# Antibody edits against a glutaredoxin domain-containing protein

The target is a glutaredoxin domain-containing protein: MSTPVEFYWRPGCGFCMALRAGLERAGLPFTEVNIWEEPGAAERVREVANGNETVPTVFVGPAAMVNPSVDEVLTAVREHAPELL

The starting antibody Fv, numbered sequentially along each chain: VH: QVQLVESGGGVVRPGRSLRLSCAASGFTFSSYGMNWVRQAPGKGLEWVAFIAAGRSFRYYRDSVKGRFTISRDDSKNTLYLQMNSLRTEDTAVYYCARDLYDYGSYSLDDDDEAVWGLGTTVTVSS VL: DIVMTQSPLSLSVTPGEPASISCRSSQSIRHNEDISDLDWYLQKPGHSPQLLIYLNSNLASGVPDRFSGSGSGTEYTLKISRVEAEDVGVYYCMQNLRLPFTFGQGTKLEIK

Predicted structure:
């Protein structure tokens, strides 16, 4: 089963690595999706990022967050996947 | 004193192989993504391949896929490019180049240098 | 592939005068509303390339503030407010949003 938290990223993205480190420090489990490897991943990002391929982008169930802070992700987790906390 | 030094270039006939090396010093090599970029005589820059920091993700321009293999040995602080089935259009100076971001520090505020080596020349001619 | 097109391809400038180099991408290379995945490099004669500007507008370490980058979407500009003799070389823009990473053709800057 995939986790309800999906972390969309790409290699060479400093914003992605900063957020990843913050989520790991918070102890949050998540699935990593490399938009350069997974078919359709870049398009899914464009659908929520005004047509841009903005990473990192995090999905928590129905919630999508473009370049969020750790606190924004945790807030979405409390609402949509509280069992992860 | 961040430094990248390429070696392994030479003159070879089409169809032969070469292995380029890039020795890194002065920084935590395992924390950075690495690129090969080439420049044909009198021409512009052309990206060849990228290998991610701490991960096995490797990416190539289409014209070298299946012929070139980028790799790294973090214990030796060395980046490699194995070049098989060389063609005359592969003739170029090959640079290794460090990615800007230190992924080990998890900081966007680091004033890291973009670092390029001096290049090594590959000539493929009959 | 995202094609990067520079203009002019050659530029001859009187020392002390400004210079401007444009770079156009075949599709948007915006990272987000404020940031684009576009770098500028200078290759001085006989040297390897050196980074001038990253993420469109950030000066690399050691680069004087007479260099600046601007633009968004598909159109970008490198400006030099006052050209000096040490600025001679070939300037390249490069996008690193999408594979393959691609460079512009280069703009050769010379002193009159």
């Amino acid at each position: 089963m995939s986790t309800p938290v999906e972390f969309y990223w790409r290699p060479g993205c400093g914003f992605c690595m900063a957020l990843r480190a913050g989520l790991e420090r918070a102890g949050l489990p998540f699935t990593e999706v490399n938009i350069w490897e997974e078919p359709g991943a870049a398009e899914r990002v464009r659908e929520v990022a005004n047509g841009n391929e903005t990473v990192p982008t995090v999905f928590v169930g129905p919630a999508a967050m473009v370049n969020p802070s750790v606190d924004e992700v945790l807030t979405a987790v409390r609402e949509h996947a509280p069992e992860l906390l | 004193q961040v430094q990248l030094v390429e070696s392994g270039g030479g003159v070879v006939r089409p169809g032969r192989s070469l292995r380029l090396s890039c020795a890194a010093s002065g920084f935590t090599f395992s924390s950075y993504g690495m690129n090969w970029v080439r420049q044909a005589p009198g021409k512009g820059l052309e990206w060849v391949a990228f290998i991610a920091a701490g991960r096995s993700f490797r990416y190539y321009r289409d014209s070298v896929k299946g012929r070139f293999t980028i790799s790294r040995d973090d214990s030796k602080n060395t980046l490699y490019l194995q070049m098989n089935s060389l063609r005359t259009e592969d003739t170029a100076v090959y640079y290794c180049a460090r990615d800007l971001y230190d992924y080990g520090s998890y900081s966007l505020d680091d004033d890291d240098e973009a670092v390029w080596g001096l290049g090594t020349t590959v000539t493929v001619s009959s | 592939d995202i094609v990067m097109t520079q203009s002019p391809l050659s530029l001859s400038v009187t020392p002390g005068e400004p210079a401007s180099i444009s770079c156009r991408s075949s599709q948007s290379i915006r990272h987000n509303e404020d940031i684009s995945d576009l770098d500028w490099y200078l290759q001085k004669p006989g040297h390897s390339p050196q980074l001038l500007i990253y993420l469109n507008s950030n000066l690399a370490s050691g680069v004087p503030d007479r260099f600046s980058g601007s633009g968004s979407g598909t159109e970008y500009t490198l400006k030099i407010s006052r050209v000096e003799a040490e600025d001679v070389g070939v300037y390249y823009c490069m996008q690193n949003l999408r594979l393959p990473f691609t460079f512009g053709q280069g703009t050769k800057l010379e002193i009159k």

All structures and binding effects here are computed rather than measured.

## Around target Trp36 and Arg10

VH Ala52 grazes target Pro11, and VL Leu99 rests on target Trp36. Would you expect VH Ala52→Ser with VL Leu99→Pro to help this binder engage the target?

Yes, the pair is predicted to help, and this design becomes the parent sequence. Both positions keep their partners, while target Trp36 gains contact with VL Arg98 and a hydrogen bond to the VL Leu97 backbone. Proline may stiffen this loop, though neither edit is tested alone.

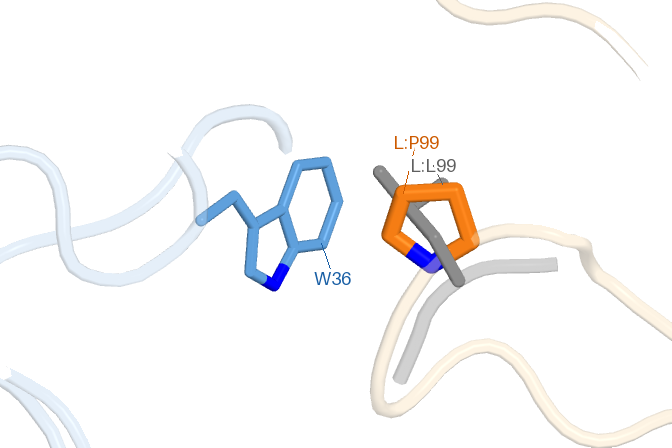
VL Leu99→Pro beside target Trp36, with the old side chain gray, the new one orange and the target blue. The close-ups each come from a single predicted structure, whose polar contacts are dashed; a bond that most other predictions lack is treated as absent in the text.

VH Phe57 touches target Trp9, Asn34 and Glu37, VL Asp37 forms a salt bridge with target Arg10, and VL Pro99 meets target Trp36. Would a design with VH Phe57→Tyr, VL Asp37→Glu and VL Pro99→Gln outcompete the parent sequence?

No, it is predicted to lose. Those contacts survive, but VL Leu97 and Arg98 release target Trp36, perhaps because the loop lacks proline's restraint.

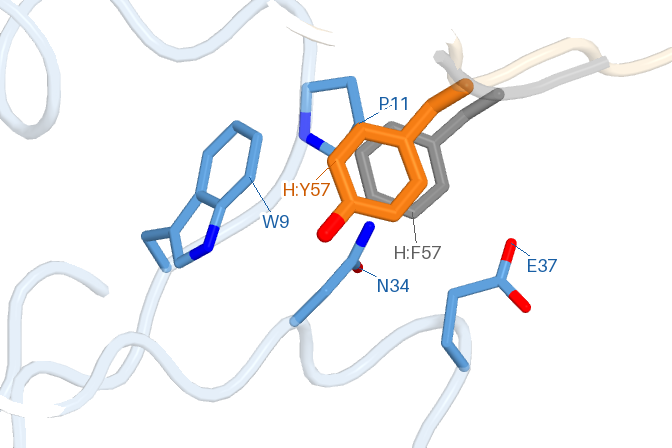
VH Phe57→Tyr with target Trp9, Pro11, Asn34 and Glu37.

VH Ser52 brushes target Pro11, while VH Ser56 and Gly104 make no lasting contact. With VH Ser52→Ala, Ser56→Asn and Gly104→Tyr, is binding tightened or loosened?

Tightened, by prediction, and all three carry forward. VH Ala52 settles against target Pro11, while VH Tyr104 hydrogen-bonds to target Arg10 and lies against Cys13 and Phe15. Either change could explain the gain.

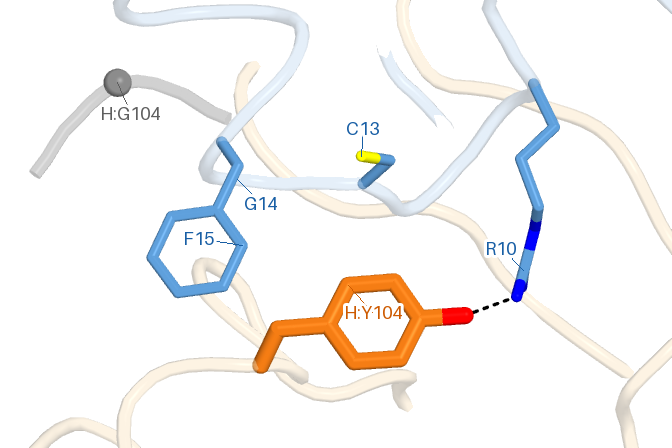
VH Gly104→Tyr with target Arg10, Cys13 and Phe15, the old binder overlaid on the new pose.

Assume VL Pro99→Tyr replaces the proline lying against target Trp36. Is binding predicted to drop?

Yes, it is predicted to drop. Tyrosine still reaches the tryptophan, but the binder shifts and VH Phe57 leaves target Trp9. The larger ring may fit poorly here.

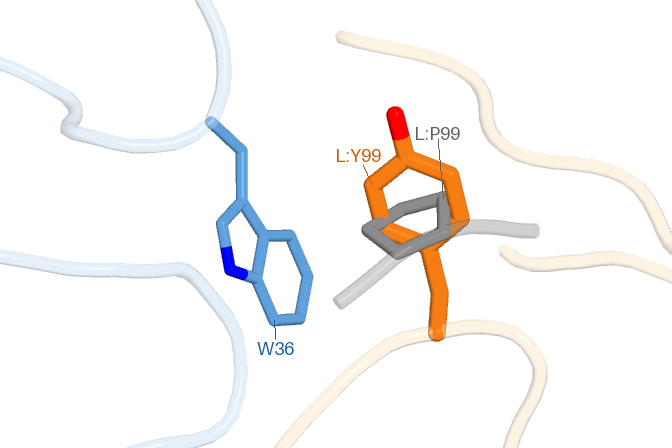
VL Pro99→Tyr beside target Trp36.

Would you expect VL Pro99→Val, at that same contact with target Trp36, to help engagement?

No, it is expected to hinder it. Valine keeps the contact, but VH Tyr104 loses its hydrogen bond to target Arg10. Since a compact replacement also falls short, proline's backbone constraint probably matters beyond its size.

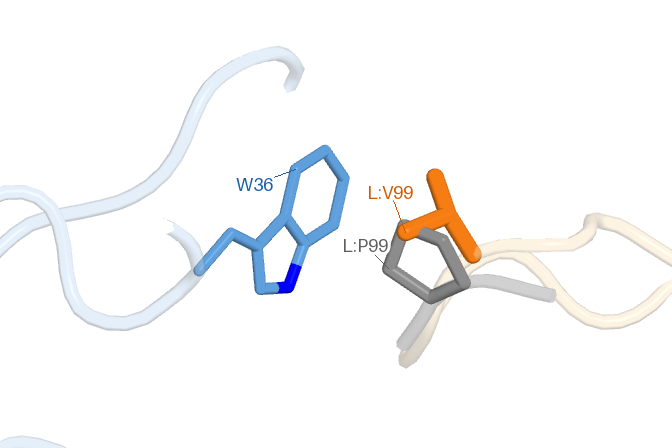
VL Pro99→Val beside target Trp36.

## The VH loops and their VL neighbors

VH Tyr59 hydrogen-bonds to target Asn34 and Glu37 and leans on Trp36, while VH Tyr104 contacts target Arg10, Cys13 and Phe15. Would a design with VH Tyr59→His and Tyr104→Phe outcompete the parent sequence?

No, it is predicted to lose heavily. The binder moves, and neither new ring holds a contact. Removing both hydroxyl groups may cost the hydrogen bonds that position these loops.

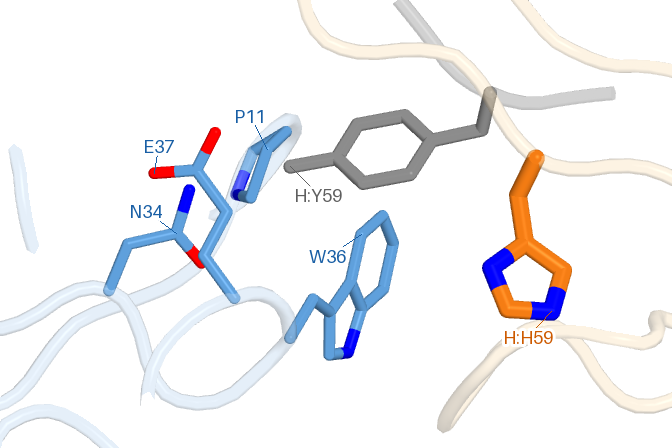
VH Tyr59→His with target Pro11, Asn34, Trp36 and Glu37.

VH Asp111 has no stable partner on the target. With VH Asp111→His, is binding tightened or loosened?

Seemingly neither, as modelled, and the parent sequence stays. Histidine also finds no partner, which may explain why removing the charge matters little.

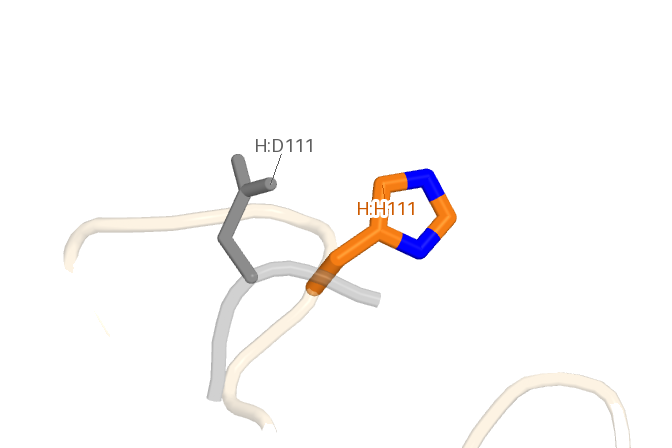
VH Asp111→His, with no target residue close enough to show.

VH Phe50 touches target Pro11 and Trp36, VH Tyr104 meets target Arg10, Cys13 and Phe15, and VL Pro99 adjoins target Trp36. Assume VH Phe50→Tyr, VH Tyr104→Gly and VL Pro99→Leu are introduced. Is binding predicted to drop?

Yes, a drop is predicted. VH Gly104 holds no contact, and target Trp36 loses VH residue 50, VL Leu97 and VL Arg98 as partners. The thinner packing is a likely cause.

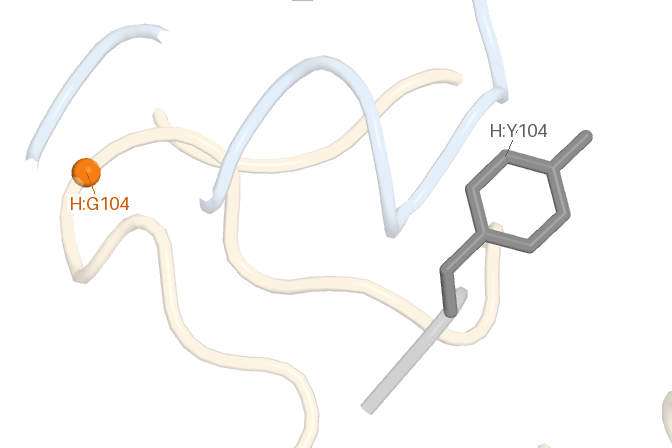
VH Tyr104→Gly, the old binder overlaid on the new pose, with no target residue in range.

VH Tyr59 hydrogen-bonds to target Asn34 and Glu37, as VL His31 does to target Thr54 and Val55. VL Asn32 skims target Asn52 and Thr54. Would you expect VH Tyr59→His, VL His31→Asn and VL Asn32→Tyr to help engagement?

No, they are expected to hinder it severely. The binder cannot be placed reliably, so its new contacts are unknown. Disturbing two hydrogen-bonding sites together may be responsible.

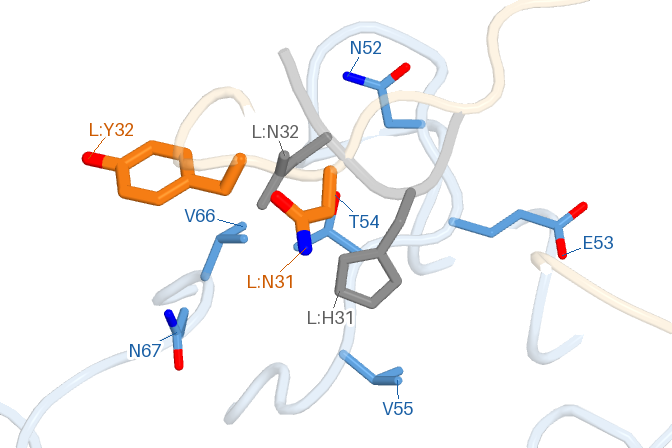
VL His31→Asn and Asn32→Tyr with target Asn52, Glu53, Thr54 and Val55.

VL Pro99 and Phe101 both press against target Trp36. Would a design with VL Pro99→Val and Phe101→Trp outcompete the parent sequence?

No, it is predicted to fall far behind. Both replacements still touch that tryptophan, but the binder shifts and VH Phe57 leaves target Trp9. Valine alone costs less, suggesting that the bulkier ring adds crowding.

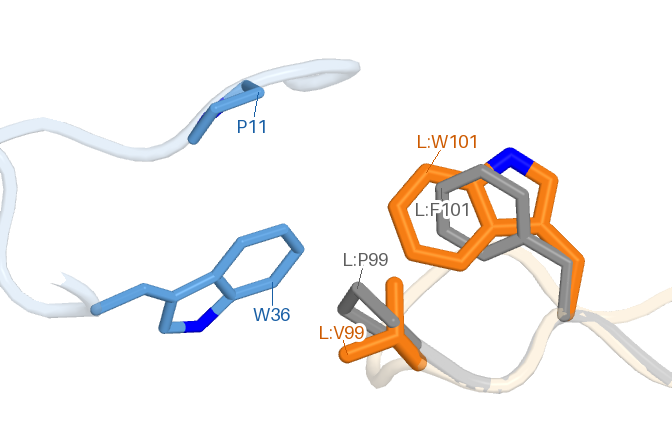
VL Phe101→Trp and Pro99→Val with target Pro11 and Trp36, the old binder overlaid on the new pose.

VH Ser105 makes no persistent target contact. With VH Ser105→Asn, is binding tightened or loosened?

Tightened, according to the prediction, and the edit joins the parent sequence. Asparagine makes no persistent contact either, but the pose changes. VH Tyr101 now covers target Gly12, Cys13 and Gly14, while VH Tyr104 gives up its contacts. The effect seems indirect, perhaps through the shape of CDR-H3.

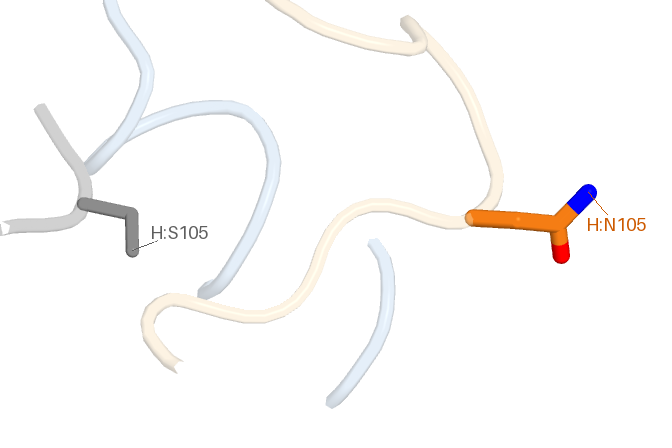
VH Ser105→Asn, the old binder overlaid on the new pose, with no target residue in range.

## Around target Trp9, Glu37 and Glu53

VH Phe57 lies across target Trp9, Asn34 and Glu37. Assume VH Phe57→Lys is introduced. Is binding predicted to drop?

Yes, it is predicted to weaken. Lysine only grazes target Glu37. An opposite charge apparently cannot replace the broad surface of an aromatic ring.

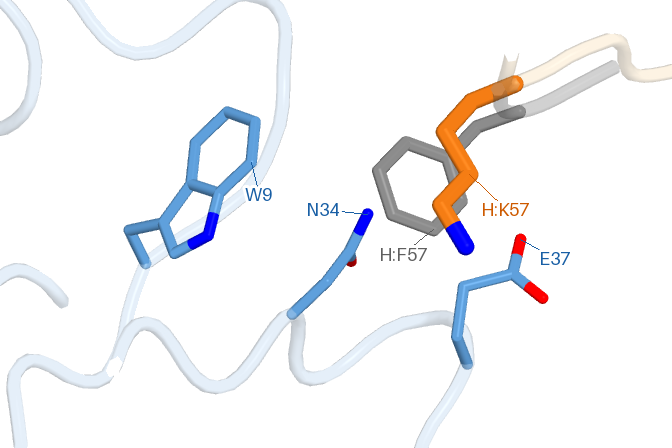
VH Phe57→Lys with target Trp9, Asn34 and Glu37.

VL Arg98 leans on target Trp36 and forms a salt bridge with target Glu53. Would you expect VL Arg98→Phe to help engagement?

No, it is expected to hinder it greatly. Phenylalanine keeps the tryptophan contact but cannot pair with glutamate, pointing to the lost salt bridge as the cause.

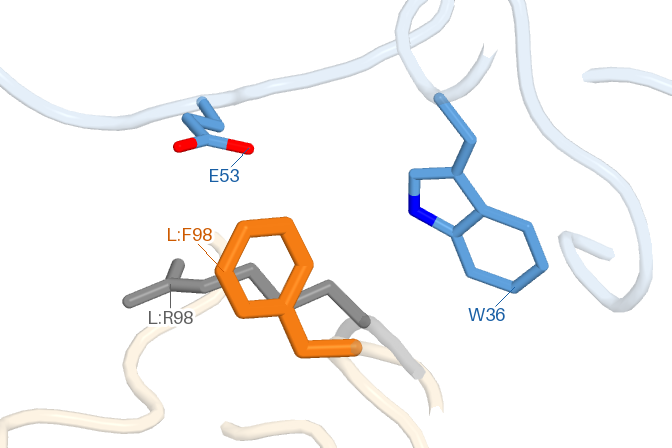
VL Arg98→Phe with target Trp36 and Glu53.

VH Tyr59 bonds to target Asn34 and Glu37, VH Tyr103 meets target Trp9, Met17 and Arg20, and VL Asn32 brushes target Asn52 and Thr54. Would a design with VH Tyr59→Asn, VH Tyr103→Val and VL Asn32→Ser outcompete the parent sequence?

No, it is predicted to lose by a wide margin. VH Asn59 disengages and VH Val103 retains only target Met17, while VL Ser32 keeps the same faint contacts. The shorter VH side chains probably lack the tyrosines' reach.

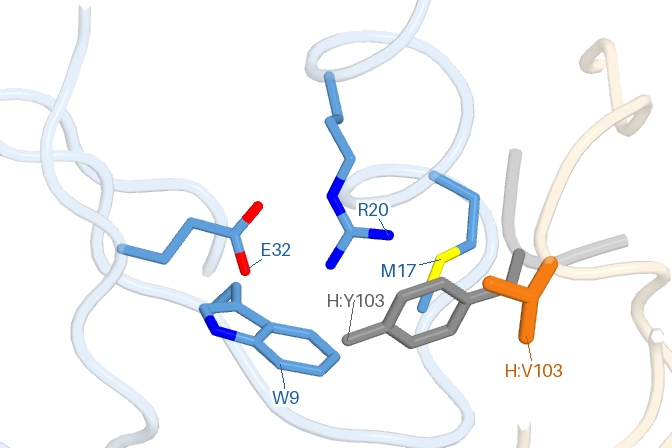
VH Tyr103→Val with target Trp9, Met17, Arg20 and Glu32.

VH Phe57 spans target Trp9, Asn34 and Glu37, the VL Asn96 backbone hydrogen-bonds to target Arg10, and VL Pro99 touches target Trp36. Assume VH Phe57→Thr, VL Asn96→Ser and VL Pro99→Leu are introduced. Is binding predicted to drop?

Yes, a steep drop is predicted. That backbone bond survives, but VH Thr57 keeps only target Glu37, and VL Leu97 and Arg98 release target Trp36. Reduced packing at both tryptophans likely adds up.

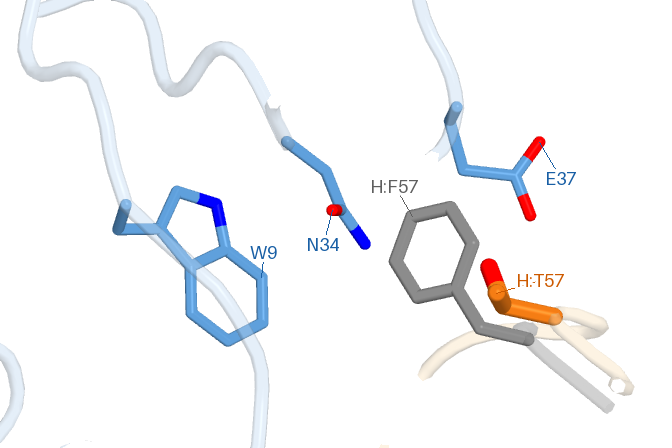
VH Phe57→Thr with target Trp9, Asn34 and Glu37.

VH Tyr59 engages target Asn34, Trp36 and Glu37, while VL Arg30 rests on target Asn52. Would you expect VH Tyr59→Asn with VL Arg30→His to help engagement?

No, the predicted loss is large. VL His30 only skims the target, VH Asn59 holds no contact, and nearby VH Phe57 leaves target Trp9 and Asn34. The tyrosine may help seat its neighbor.

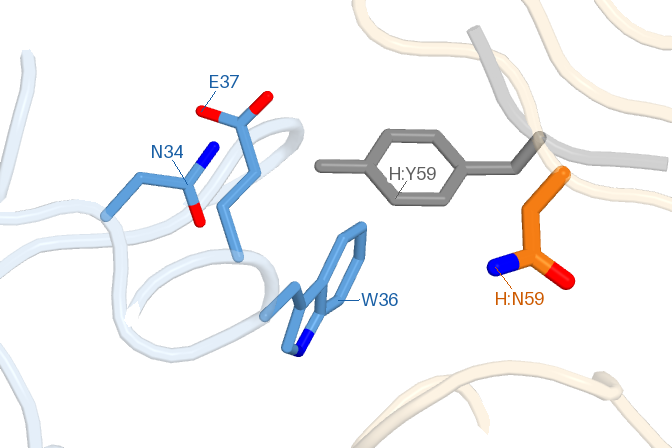
VH Tyr59→Asn with target Asn34, Trp36 and Glu37.

## From target Gly12 to Phe15

VH Tyr101 covers target Gly12 through Gly14, VL Leu55 touches target Phe15, and the VL Leu97 backbone bonds to target Trp36. Would you expect VH Tyr101→Ser, VL Leu55→Trp and VL Leu97→Trp to help engagement?

No, they are predicted to hinder it badly. VL Trp97 adds contact with target Glu53, but the binder shifts, VL Trp55 disengages and VH Ser101 scarcely reaches target Gly12. Serine probably cannot cover the glycine-rich surface as a flat ring does, though any of the edits could contribute.

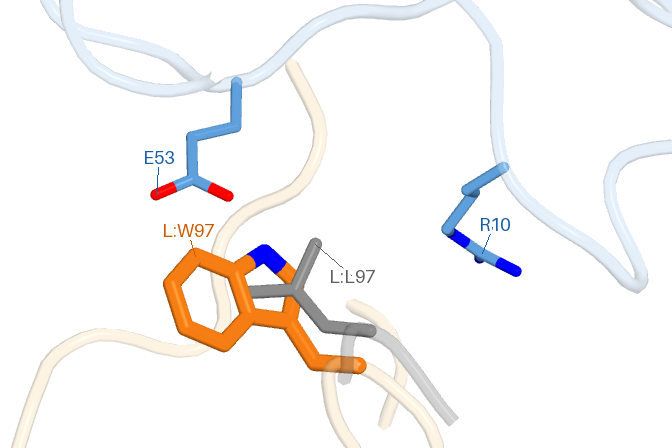
VL Leu97→Trp with target Arg10 and Glu53.

## The whole interface

The best design carries VH Ser56→Asn, Gly104→Tyr and Ser105→Asn with VL Leu99→Pro, and is predicted to bind far better than the start.

Its sequence: VH: QVQLVESGGGVVRPGRSLRLSCAASGFTFSSYGMNWVRQAPGKGLEWVAFIAAGRNFRYYRDSVKGRFTISRDDSKNTLYLQMNSLRTEDTAVYYCARDLYDYYNYSLDDDDEAVWGLGTTVTVSS VL: DIVMTQSPLSLSVTPGEPASISCRSSQSIRHNEDISDLDWYLQKPGHSPQLLIYLNSNLASGVPDRFSGSGSGTEYTLKISRVEAEDVGVYYCMQNLRPPFTFGQGTKLEIK

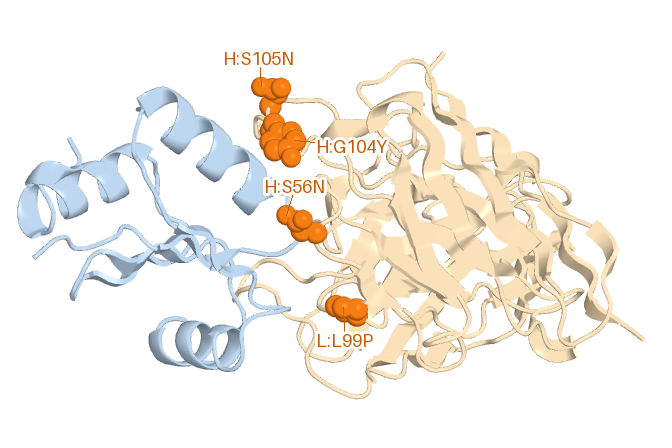
The final complex, with the target pale blue, the binder pale orange and side chains that differ from the start as orange spheres.

What does this target want from a binder?

The predictions favor aromatic VH side chains: Phe57 against target Trp9, Tyr59 hydrogen-bonding to target Asn34 and Glu37, Tyr101 over target Gly12 to Gly14, and Tyr103 beside target Met17 and Arg20. Of these, only VH Phe57 is tested alone. VH Asn105 appears to help indirectly.

In VL, they favor a rigid Pro99 and a Phe101 against target Trp36, with a positive Arg98 facing target Glu53. VL His31 and Asp37 supply further polar contacts, to target Val55 and Arg10 respectively. The predictions argue against shrinking the contacting VH rings, replacing the proline, crowding target Trp36 or removing the charge opposite target Glu53.